# Swapping side chains on a minibinder for a DUF3558 protein

The starting design is a 67-residue minibinder with three helices. Its target is a DUF3558 domain-containing protein from Dermacoccaceae, possibly just one domain of it.

Target: MRRAPVLALTLFALTGCASSAQSSSTQATTPPSAVVKSSGGTSSGAAPDAASMVCGPEIQDSLQRHLQLGSKPRGASTWDGKQFVCTFRLADGPLVLTVLAHRSPTAATQSLAQQRSSIAGSRPITGLAAFGLPAAQADPGIVLFARDAFTLRVDSTGMDDPIGPFKRSRVEFAYSIAADVIACWKEHH

Starting design: MKLKPSQADAILYYIAWRLEQGKLSKEDLEEIYEILKEFFEEFKGNEEVEEDAEYVKKLYLESLKNQ

Folding the sequences together gives this model.
Amino acid sequence: MRRAPVLALTLFALTGCASSAQSSSTQATTPPSAVVKSSGGTSSGAAPDAASMVCGPEIQDSLQRHLQLGSKPRGASTWDGKQFVCTFRLADGPLVLTVLAHRSPTAATQSLAQQRSSIAGSRPITGLAAFGLPAAQADPGIVLFARDAFTLRVDSTGMDDPIGPFKRSRVEFAYSIAADVIACWKEHH
Amino acid sequence: MKLKPSQADAILYYIAWRLEQGKLSKEDLEEIYEILKEFFEEFKGNEEVEEDAEYVKKLYLESLKNQ
């Protein structure tokens, strides 16, 4: 019996940073930063844009595509001056994206190596799949990347297996989301 | 469907990752072959996408031999 081409359907959800296809010209709908005053909602300083974007609209759109959601999912985030954590509480279970901000790219790479050593069965991602960056994965559903002074962790270990309408394993799903984050980082930074 | 080169690369990066995991069925490999054919045709003249597709083609051929 012939199977439907499941892999092909899965791949079209991977559109990189698709919401950034809009031109970057000056637009009337982008109010100045003065609209959001730091005195009203400031904690220990604002998270860097590269960190906070993992909870932002591009990643919300990515999740909507990968899971075929009827509306954009919203994440809950925390920032403590070094660690940005975004938690999406999805029907398939929690997805947690963590960005550690470091003093240097070397520190970010060392942080990735340290995380690898604490995760049983972790192994590097090599070749084209690594985007030319230090990267690692662990089969329970964790994917790590380091770029510039940031270390990304995408953790799907609390989610169903398989995940969503495309029946991805946790690590396949985590890699797909991590790849979309990296694509957005490279396109905007 | 029309893809931008950056989207084509993201798909090629994911296929590369899947091929390196070594857990693809025969049907999955057939799908990858068809996708590569479409990408070589659609992105003819785009050096970056062609280079990435060539890399993925190499991984694909290795996957067939290592079954």
């Amino acid at each position: 019996m012939r199977r439907a081409p499941v892999l092909a359907l899965t791949l079209f959800a991977l559109t990189g940073c698709a919401s950034s296809a809009q031109s970057s010209s000056t637009q009337a709908t982008t109010p100045p930063s003065a609209v959001v005053k730091s005195s009203g909602g400031t904690s220990s300083g604002a998270a860097p844009d590269a960190a906070s974007m993992v909870c932002g609209p591009e990643i919300q759109d990515s999740l909507q595509r990968h899971l075929q959601l009827g509306s954009k999912p919203r994440g809950a985030s925390t920032w403590d001056g070094k660690q940005f954590v975004c938690t999406f509480r999805l029907a398939d279970g929690p997805l947690v994206l963590t960005v550690l901000a470091h003093r240097s790219p070397t520190a970010a790479t060392q942080s990735l190596a340290q995380q690898r050593s604490s995760i049983a069965g972790s192994r590097p991602i090599t070749g084209l799949a690594a985007f030319g960056l230090p990267a690692a994965q662990a089969d329970p559903g964790i994917v790590l990347f380091a770029r510039d002074a940031f270390t990304l962790r995408v953790d799907s270990t609390g989610m169903d297996d398989p995940i969503g309408p495309f029946k991805r394993s946790r690590v396949e799903f985590a890699y797909s989301i991590a790849a979309d984050v990296i694509a957005c980082w490279k396109e905007h930074h | 469907m029309k893809l931008k080169p950056s989207q084509a690369d993201a798909i090629l990066y994911y296929i590369a990752w899947r091929l390196e995991q070594g857990k693809l069925s025969k049907e999955d490999l057939e799908e990858i072959y068809e996708i590569l054919k479409e990408f070589f045709e659609e992105f003819k003249g785009n050096e970056e996408v062609e280079e990435d597709a060539e890399y993925v083609k190499k991984l694909y051929l290795e996957s067939l031999k290592n079954q």

Helix 1 makes most of the contacts, lying against target residues including L11, L128, F131 and Y175. Helix 2 meets target L7 and L11, while helix 3 rests on target L128.

All structures and outcomes here are computed, and none has been tested experimentally. Each round edits the parent sequence, the best design so far, and is compared with it. Residues are the binder's unless marked as the target's.

## Round 1: Q7L, Y13F, K37S

In helix 1, Q7 touches target T15, and Y13 touches target L128 and F131. K37 in helix 2 has no lasting contact. Do these swaps leave binding intact?

Prediction: No, they impair it badly.

The new side chains at 7 and 13 keep the same partners, and S37 stays out of contact, so the contacts do not explain the drop.

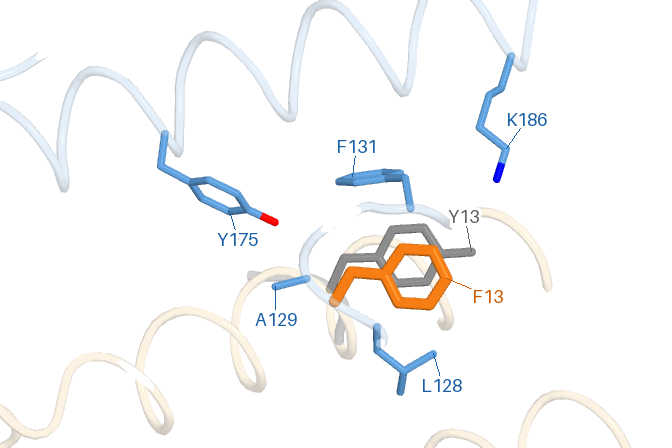
Y13F near target L128, F131 and Y175, with the old side chain gray, the new one orange and target residues blue. The close-ups each come from a single predicted structure, whose polar contacts are dashed; the text counts only contacts that most of the models share.

## Round 2: Y13E, E31H, Y55R

Y13 and helix 3's Y55 both lean on target L128. E31 in helix 2 hydrogen-bonds to the backbone of target L7 and A8. What happens to binding?

Prediction: Decline, and a steep one.

No reliable pose emerges. Two charges replacing aromatic rings beside a greasy patch are a plausible cause, though E31H may contribute.

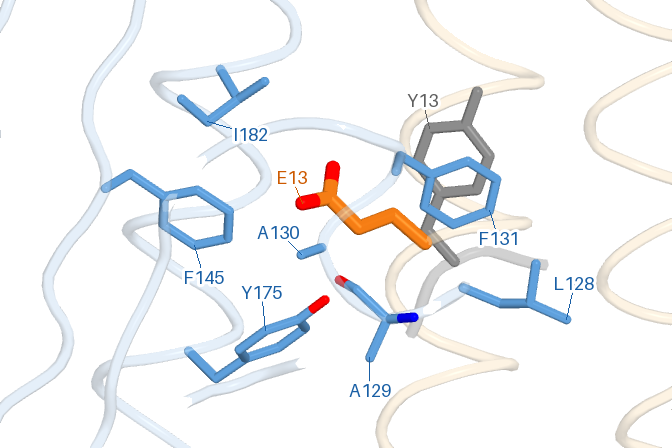
Y13E near target L128, F131 and Y175.

## Round 3: Q7K

Q7 sits early in helix 1, against target T15. Is lysine tolerated without loss of affinity?

Prediction: Yes, and affinity even improves. Q7K joins the parent sequence.

K7 reaches target L14 as well as T15. The binder shifts, and S6 gains contact with target G16 and C17. Lysine's long hydrocarbon stem may favor this seating, enough to offset the like charge of nearby target R65.

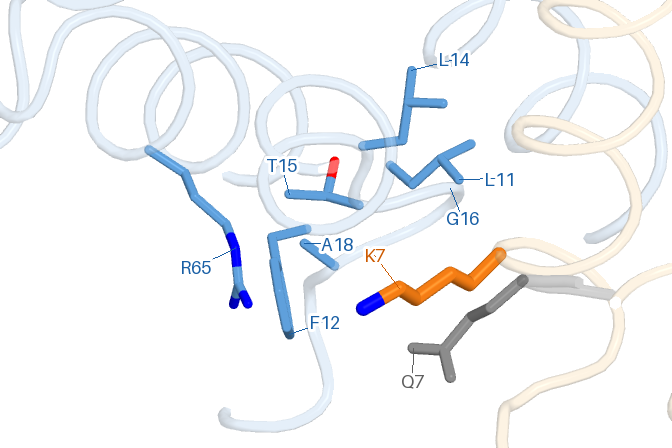
Q7K near target L14, T15 and R65.

## Round 4: S6I, W17V, E20R

Along helix 1, S6 hydrogen-bonds to target C17 and E187, W17 lies against target I125, E172 and Y175, and E20 hydrogen-bonds to target T126 and G127. What would you anticipate from changing them together?

Prediction: A large decline.

The binder finds no dependable placement. Losing polar anchors at both ends of the helix and a broad ring between them is probably too much at once.

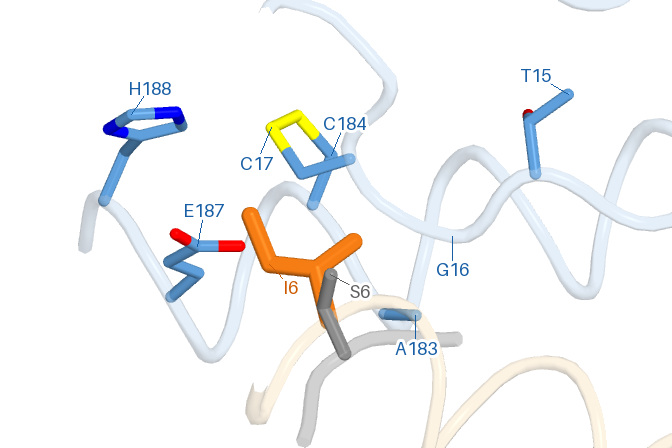
S6I, laid onto the parent's pose, near target G16, C17 and E187.

## Round 5: D52L

D52 in helix 3 touches target F131 and forms a salt bridge with target K186. Is binding gained or reduced with leucine?

Prediction: Reduced, sharply.

The pose shifts, L52 lands on target L128, and Y13 loses target I182. Leucine cannot make the salt bridge, and in this parent nothing seems to compensate.

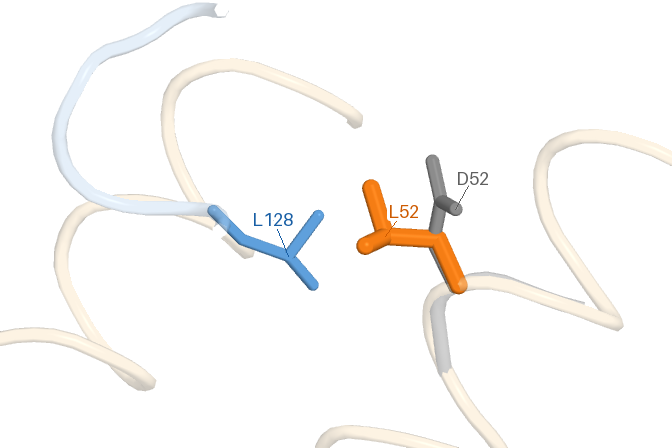
D52L beside target L128, with the old binder laid onto the new pose.

## Round 6: S6A

S6 nestles against target G16, hydrogen-bonding to the target's C17 backbone and to its E187. Would alanine tighten or loosen the grip?

Prediction: Loosen it.

A6 makes no lasting contact, and D9 loses its salt bridge to target K186. In this parent, the serine hydroxyl may help hold the start of helix 1 down.

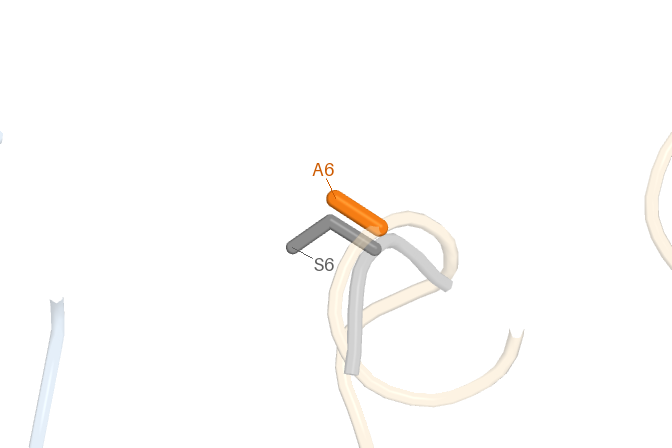
S6A, with the old binder laid onto the new pose and no target residue close enough to draw.

## Round 7: A10E, D28T, I35F

A10 in helix 1 touches target L14. In helix 2, D28 touches target L7 and I35 grazes target L11. Does this trio leave binding intact?

Prediction: Yes, essentially untouched. The parent sequence stays.

F35 settles on target L11, while E10 keeps target L14 but approaches the like-charged target D180. T28 loses contact, and S6 lets go of target G16 and C17. Gains and losses may cancel.

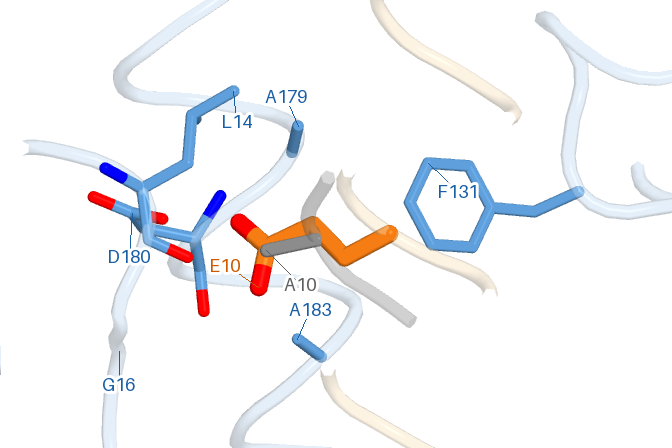
A10E near target L14 and D180.

## Round 8: E20D, D28N, E31Q

E20 hydrogen-bonds to the target's T126–G127 loop, while D28 and E31 rest on target L7. What verdict describes the effect on binding?

Prediction: Decline.

D20 only skims the loop, without those hydrogen bonds. N28 brushes target L7, and Q31 touches target A4 and L7. Aspartate may simply be too short at position 20, although no variant tests that swap alone.

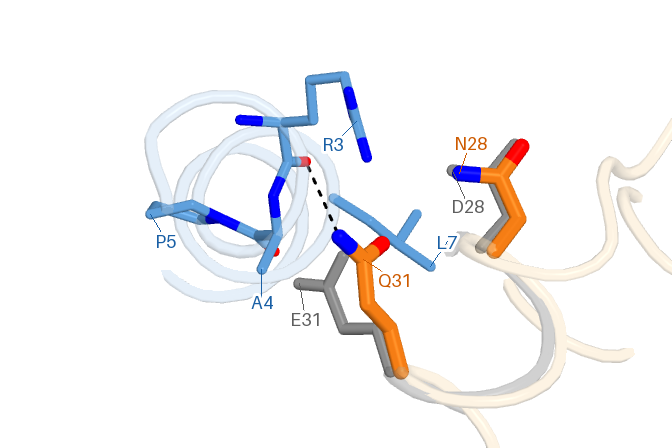
E31Q and D28N near target A4 and L7, with the old binder laid onto the new pose.

## Round 9: Y14V, W17R, D52P

Y14 spans target L7, T10, L11 and L14 and hydrogen-bonds to target E172. W17 hydrogen-bonds to target Q137, and D52 pairs with target K186. Are these swaps tolerated?

Prediction: No, much affinity is lost.

The binder docks differently, with V14 on target F131, R17 paired with target E187 and P52 out of contact. Removing the aromatic rings likely undoes the original fit, and proline may disturb helix 3.

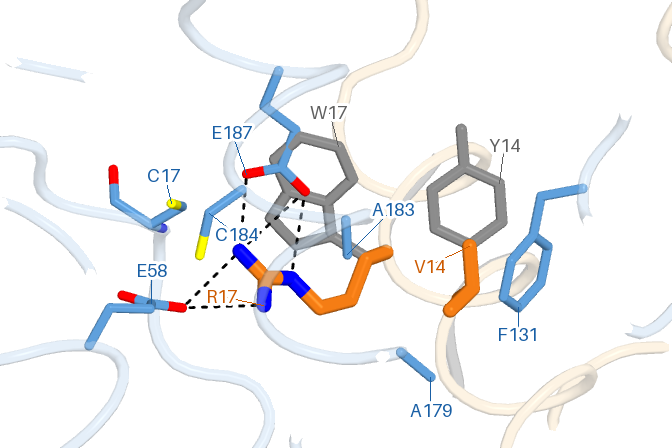
W17R and Y14V near target F131, A183 and E187, with the old binder laid onto the new pose.

## Round 10: I15L

I15 in helix 1 sits against target L11. What would you expect from its isomer, leucine?

Prediction: A decline.

L15 touches target L7 instead, and S6 loses target G16 and C17. Moving the side chain's branch point may be enough to alter how the helix sits.

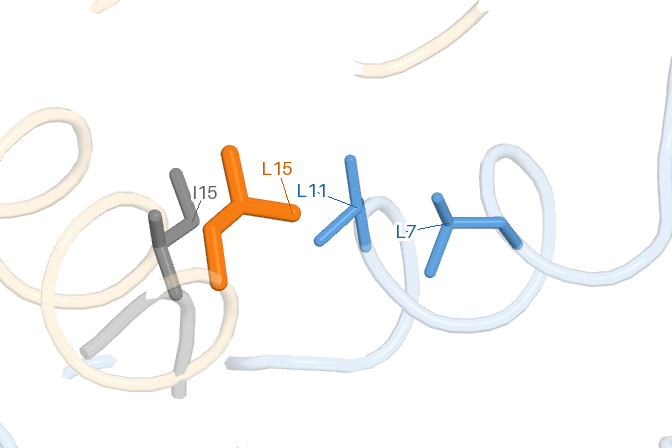
I15L near target L7 and L11.

## Round 11: Y55Q

Y55 covers target G127, A130 and F131 and hydrogen-bonds to the target's G127 backbone. Is binding gained or reduced with glutamine?

Prediction: Reduced.

Q55 touches only target L128, and Y14 loses its hydrogen bond to target E172. A flexible amide is probably a poor substitute for a ring that both covers this loop and bonds to it.

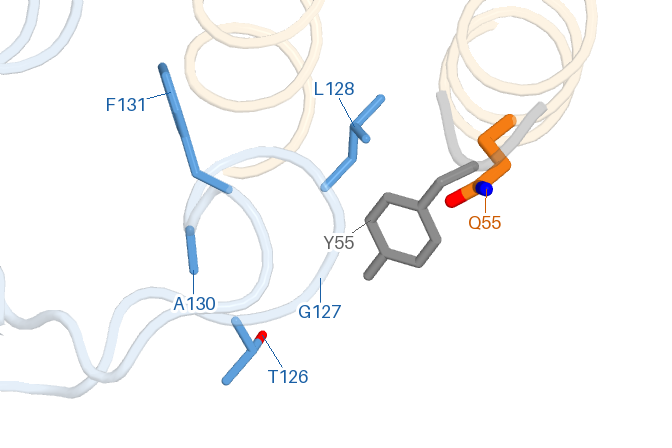
Y55Q near target G127, L128 and F131.

## Round 12: D9Q, Y13I, D52L

D9 and D52 form salt bridges with target K186. Y13 hydrogen-bonds to that same lysine and lies among target F131, L133, A179, I182 and A183. Would these swaps tighten or loosen the grip?

Prediction: Tighten it. All three enter the parent sequence.

I13 fits against target L128, L133, Y175, A179 and I182, while Q9 rests on target K186. L52 and E51 touch target F131, and L59 gains target G127.

D52L alone was strongly unfavorable, so context matters. The smaller residue at 13 may let helix 3 settle around target F131, trading polar bonds for nonpolar packing. No single swap can take the credit.

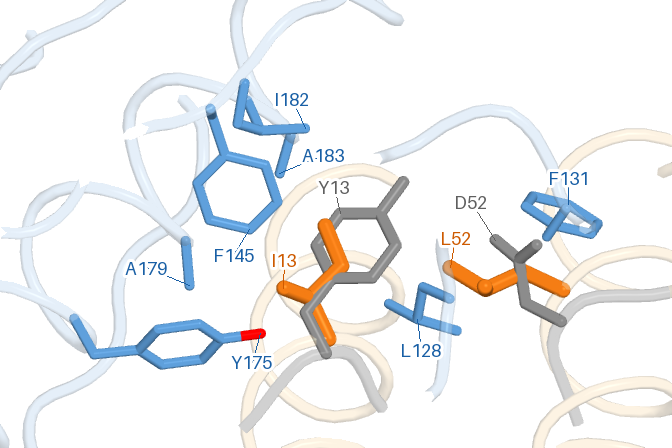
Y13I and D52L near target L128, F131, Y175 and I182.

## Round 13: S6A

In the new parent, S6 still touches target G16 and hydrogen-bonds to target C17 and E187. Does alanine leave binding intact here?

Prediction: Yes, essentially unchanged. The parent keeps its serine.

A6 retains only target G16, but the rest of the interface holds. Unlike in round 6, the hydroxyl seems dispensable, perhaps because the packing around I13 now steadies the helix.

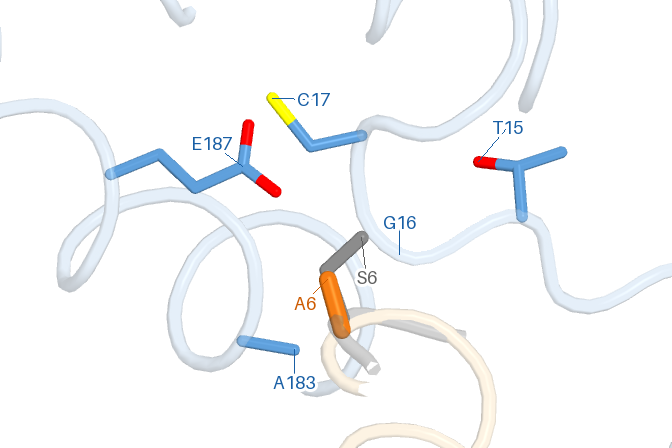
S6A near target G16, C17 and E187.

## Round 14: I15M, A16L, W17Y

I15 grazes target L11, A16 meets target L128, and W17 lies on target I125, E172 and Y175. What is the consequence for binding?

Prediction: Decline, by a wide margin.

M15 still grazes target L11. Y17 keeps the hydrogen bond to target Q137 but loses target I125. L16 makes only glancing contact, and I13 loses target L128 and L133. Extra bulk at 16 may prop the helix away, though the smaller ring at 17 could also matter.

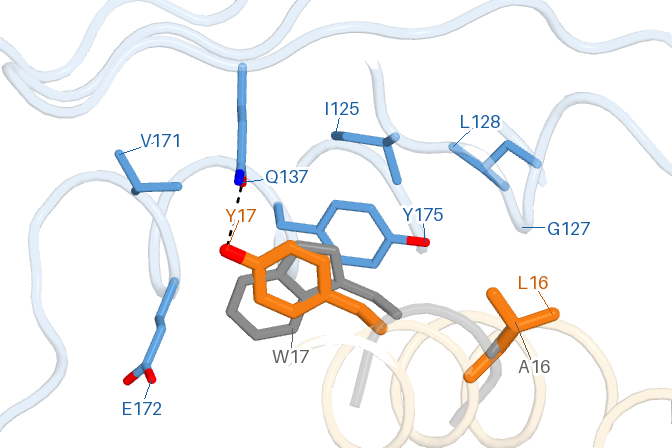
W17Y and A16L near target I125, L128, Q137 and Y175.

## Round 15: S6A, R18K, Y55E

S6 bonds to target C17 and E187, and R18 in helix 1 skims target V6, L7 and E172. Y55 lies on target L128 and F131 and bonds to target G127. Is this set tolerated without loss of affinity?

Prediction: No, affinity falls steeply.

The pose shifts, and A6 only brushes target E187. K18 gains a salt bridge to target E172, but E55 keeps just target L128. With S6A neutral alone in this parent and Y55Q unfavorable earlier, the lost tyrosine is the leading suspect.

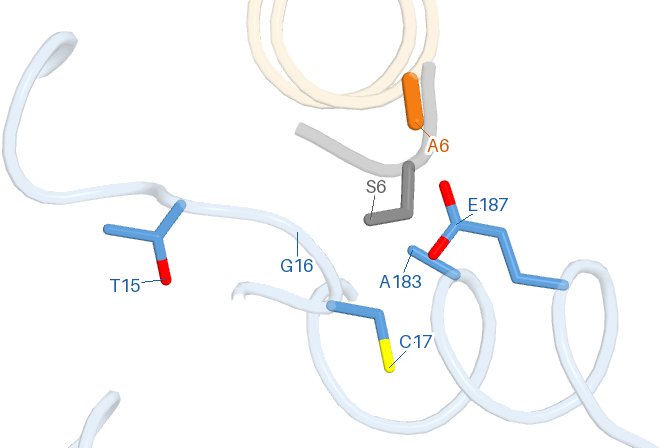
S6A near target G16, C17 and E187.

## Round 16: A16E, E20K, Y55M

A16, E20 and Y55 all meet the target's T126–L128 loop, the latter two through hydrogen bonds to its backbone. What outcome would you anticipate?

Prediction: A severe decline.

No convincing pose forms. Glutamate at 16 would crowd a charge against target L128, lysine cannot accept hydrogen bonds as E20 can, and methionine lacks tyrosine's hydroxyl. Any of these could contribute.

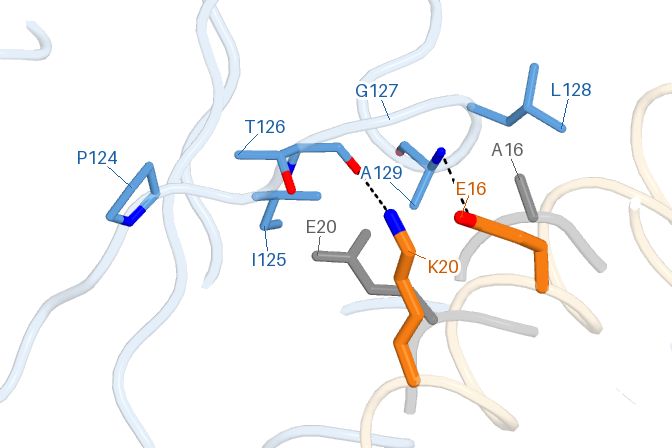
E20K and A16E, beside target T126, G127 and L128.

## Round 17: A10N, I13Q, I35L

A10 touches target L14, I13 occupies the nonpolar patch around target L133 and I182, and I35 grazes target L11. Is binding gained or reduced?

Prediction: Greatly reduced.

N10 hydrogen-bonds to the backbone of target L14, and L35 meets target L11. As the pose shifts, Q13 leaves its patch and hydrogen-bonds to target A129 and Y175. The new polar bonds apparently cannot repay the lost packing.

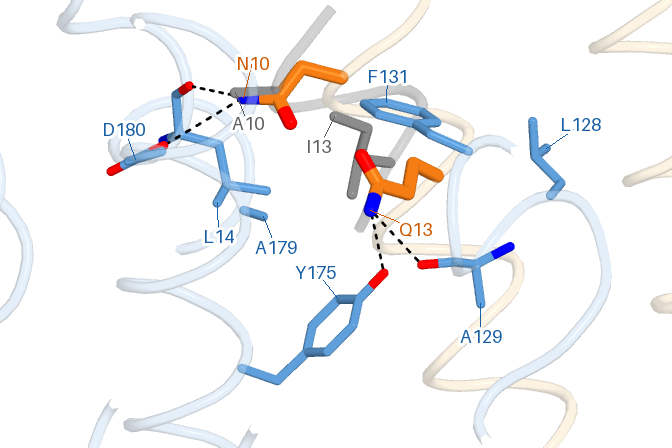
I13Q and A10N near target L14, A129, F131 and Y175.

## What this target wants

The best design is the one from round 12, carrying Q7K, D9Q, Y13I and D52L. It is predicted to bind far better than the start, with a confidently modelled interface.

Final design: MKLKPSKAQAILIYIAWRLEQGKLSKEDLEEIYEILKEFFEEFKGNEEVEELAEYVKKLYLESLKNQ

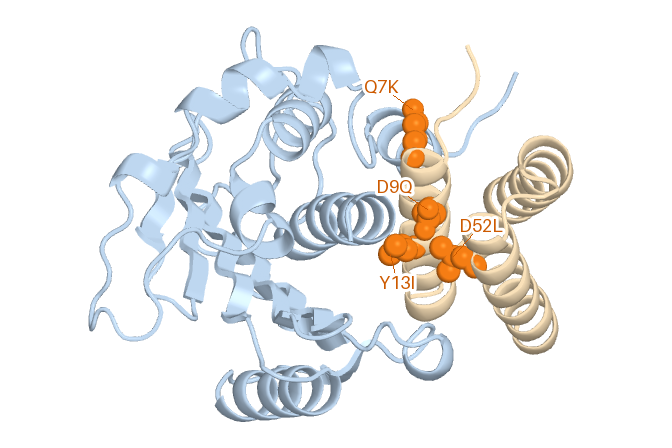
The final complex, with the target pale blue, the binder pale orange and side chains that differ from the start as orange spheres.

The predictions favor a largely nonpolar face on helix 1. Isoleucine at 13 fits among target L128, L133 and I182, with a small alanine at 16 beside target L128. Y14 covers target L11 and L14, while W17 covers target I125 and Y175. Isoleucine is preferred over leucine at 15. Much of this evidence comes from combined swaps, so individual roles remain inferences.

Around that face, the predictions favor lysine at 7, a glutamate at 20 long enough to reach the target's T126–G127 backbone, and tyrosine at 55 over the same loop. Leucine at 52 suits target F131, but helps only as part of the set with Q9 and I13. S6 matters less once that set is present, and positions 10, 28 and 35 show some latitude.

The modelled results argue against polar side chains at 13, bulk at 16, and giving up the rings at 14, 17 or 55. An added salt bridge or hydrogen bond does not appear to make up for losing that close fit.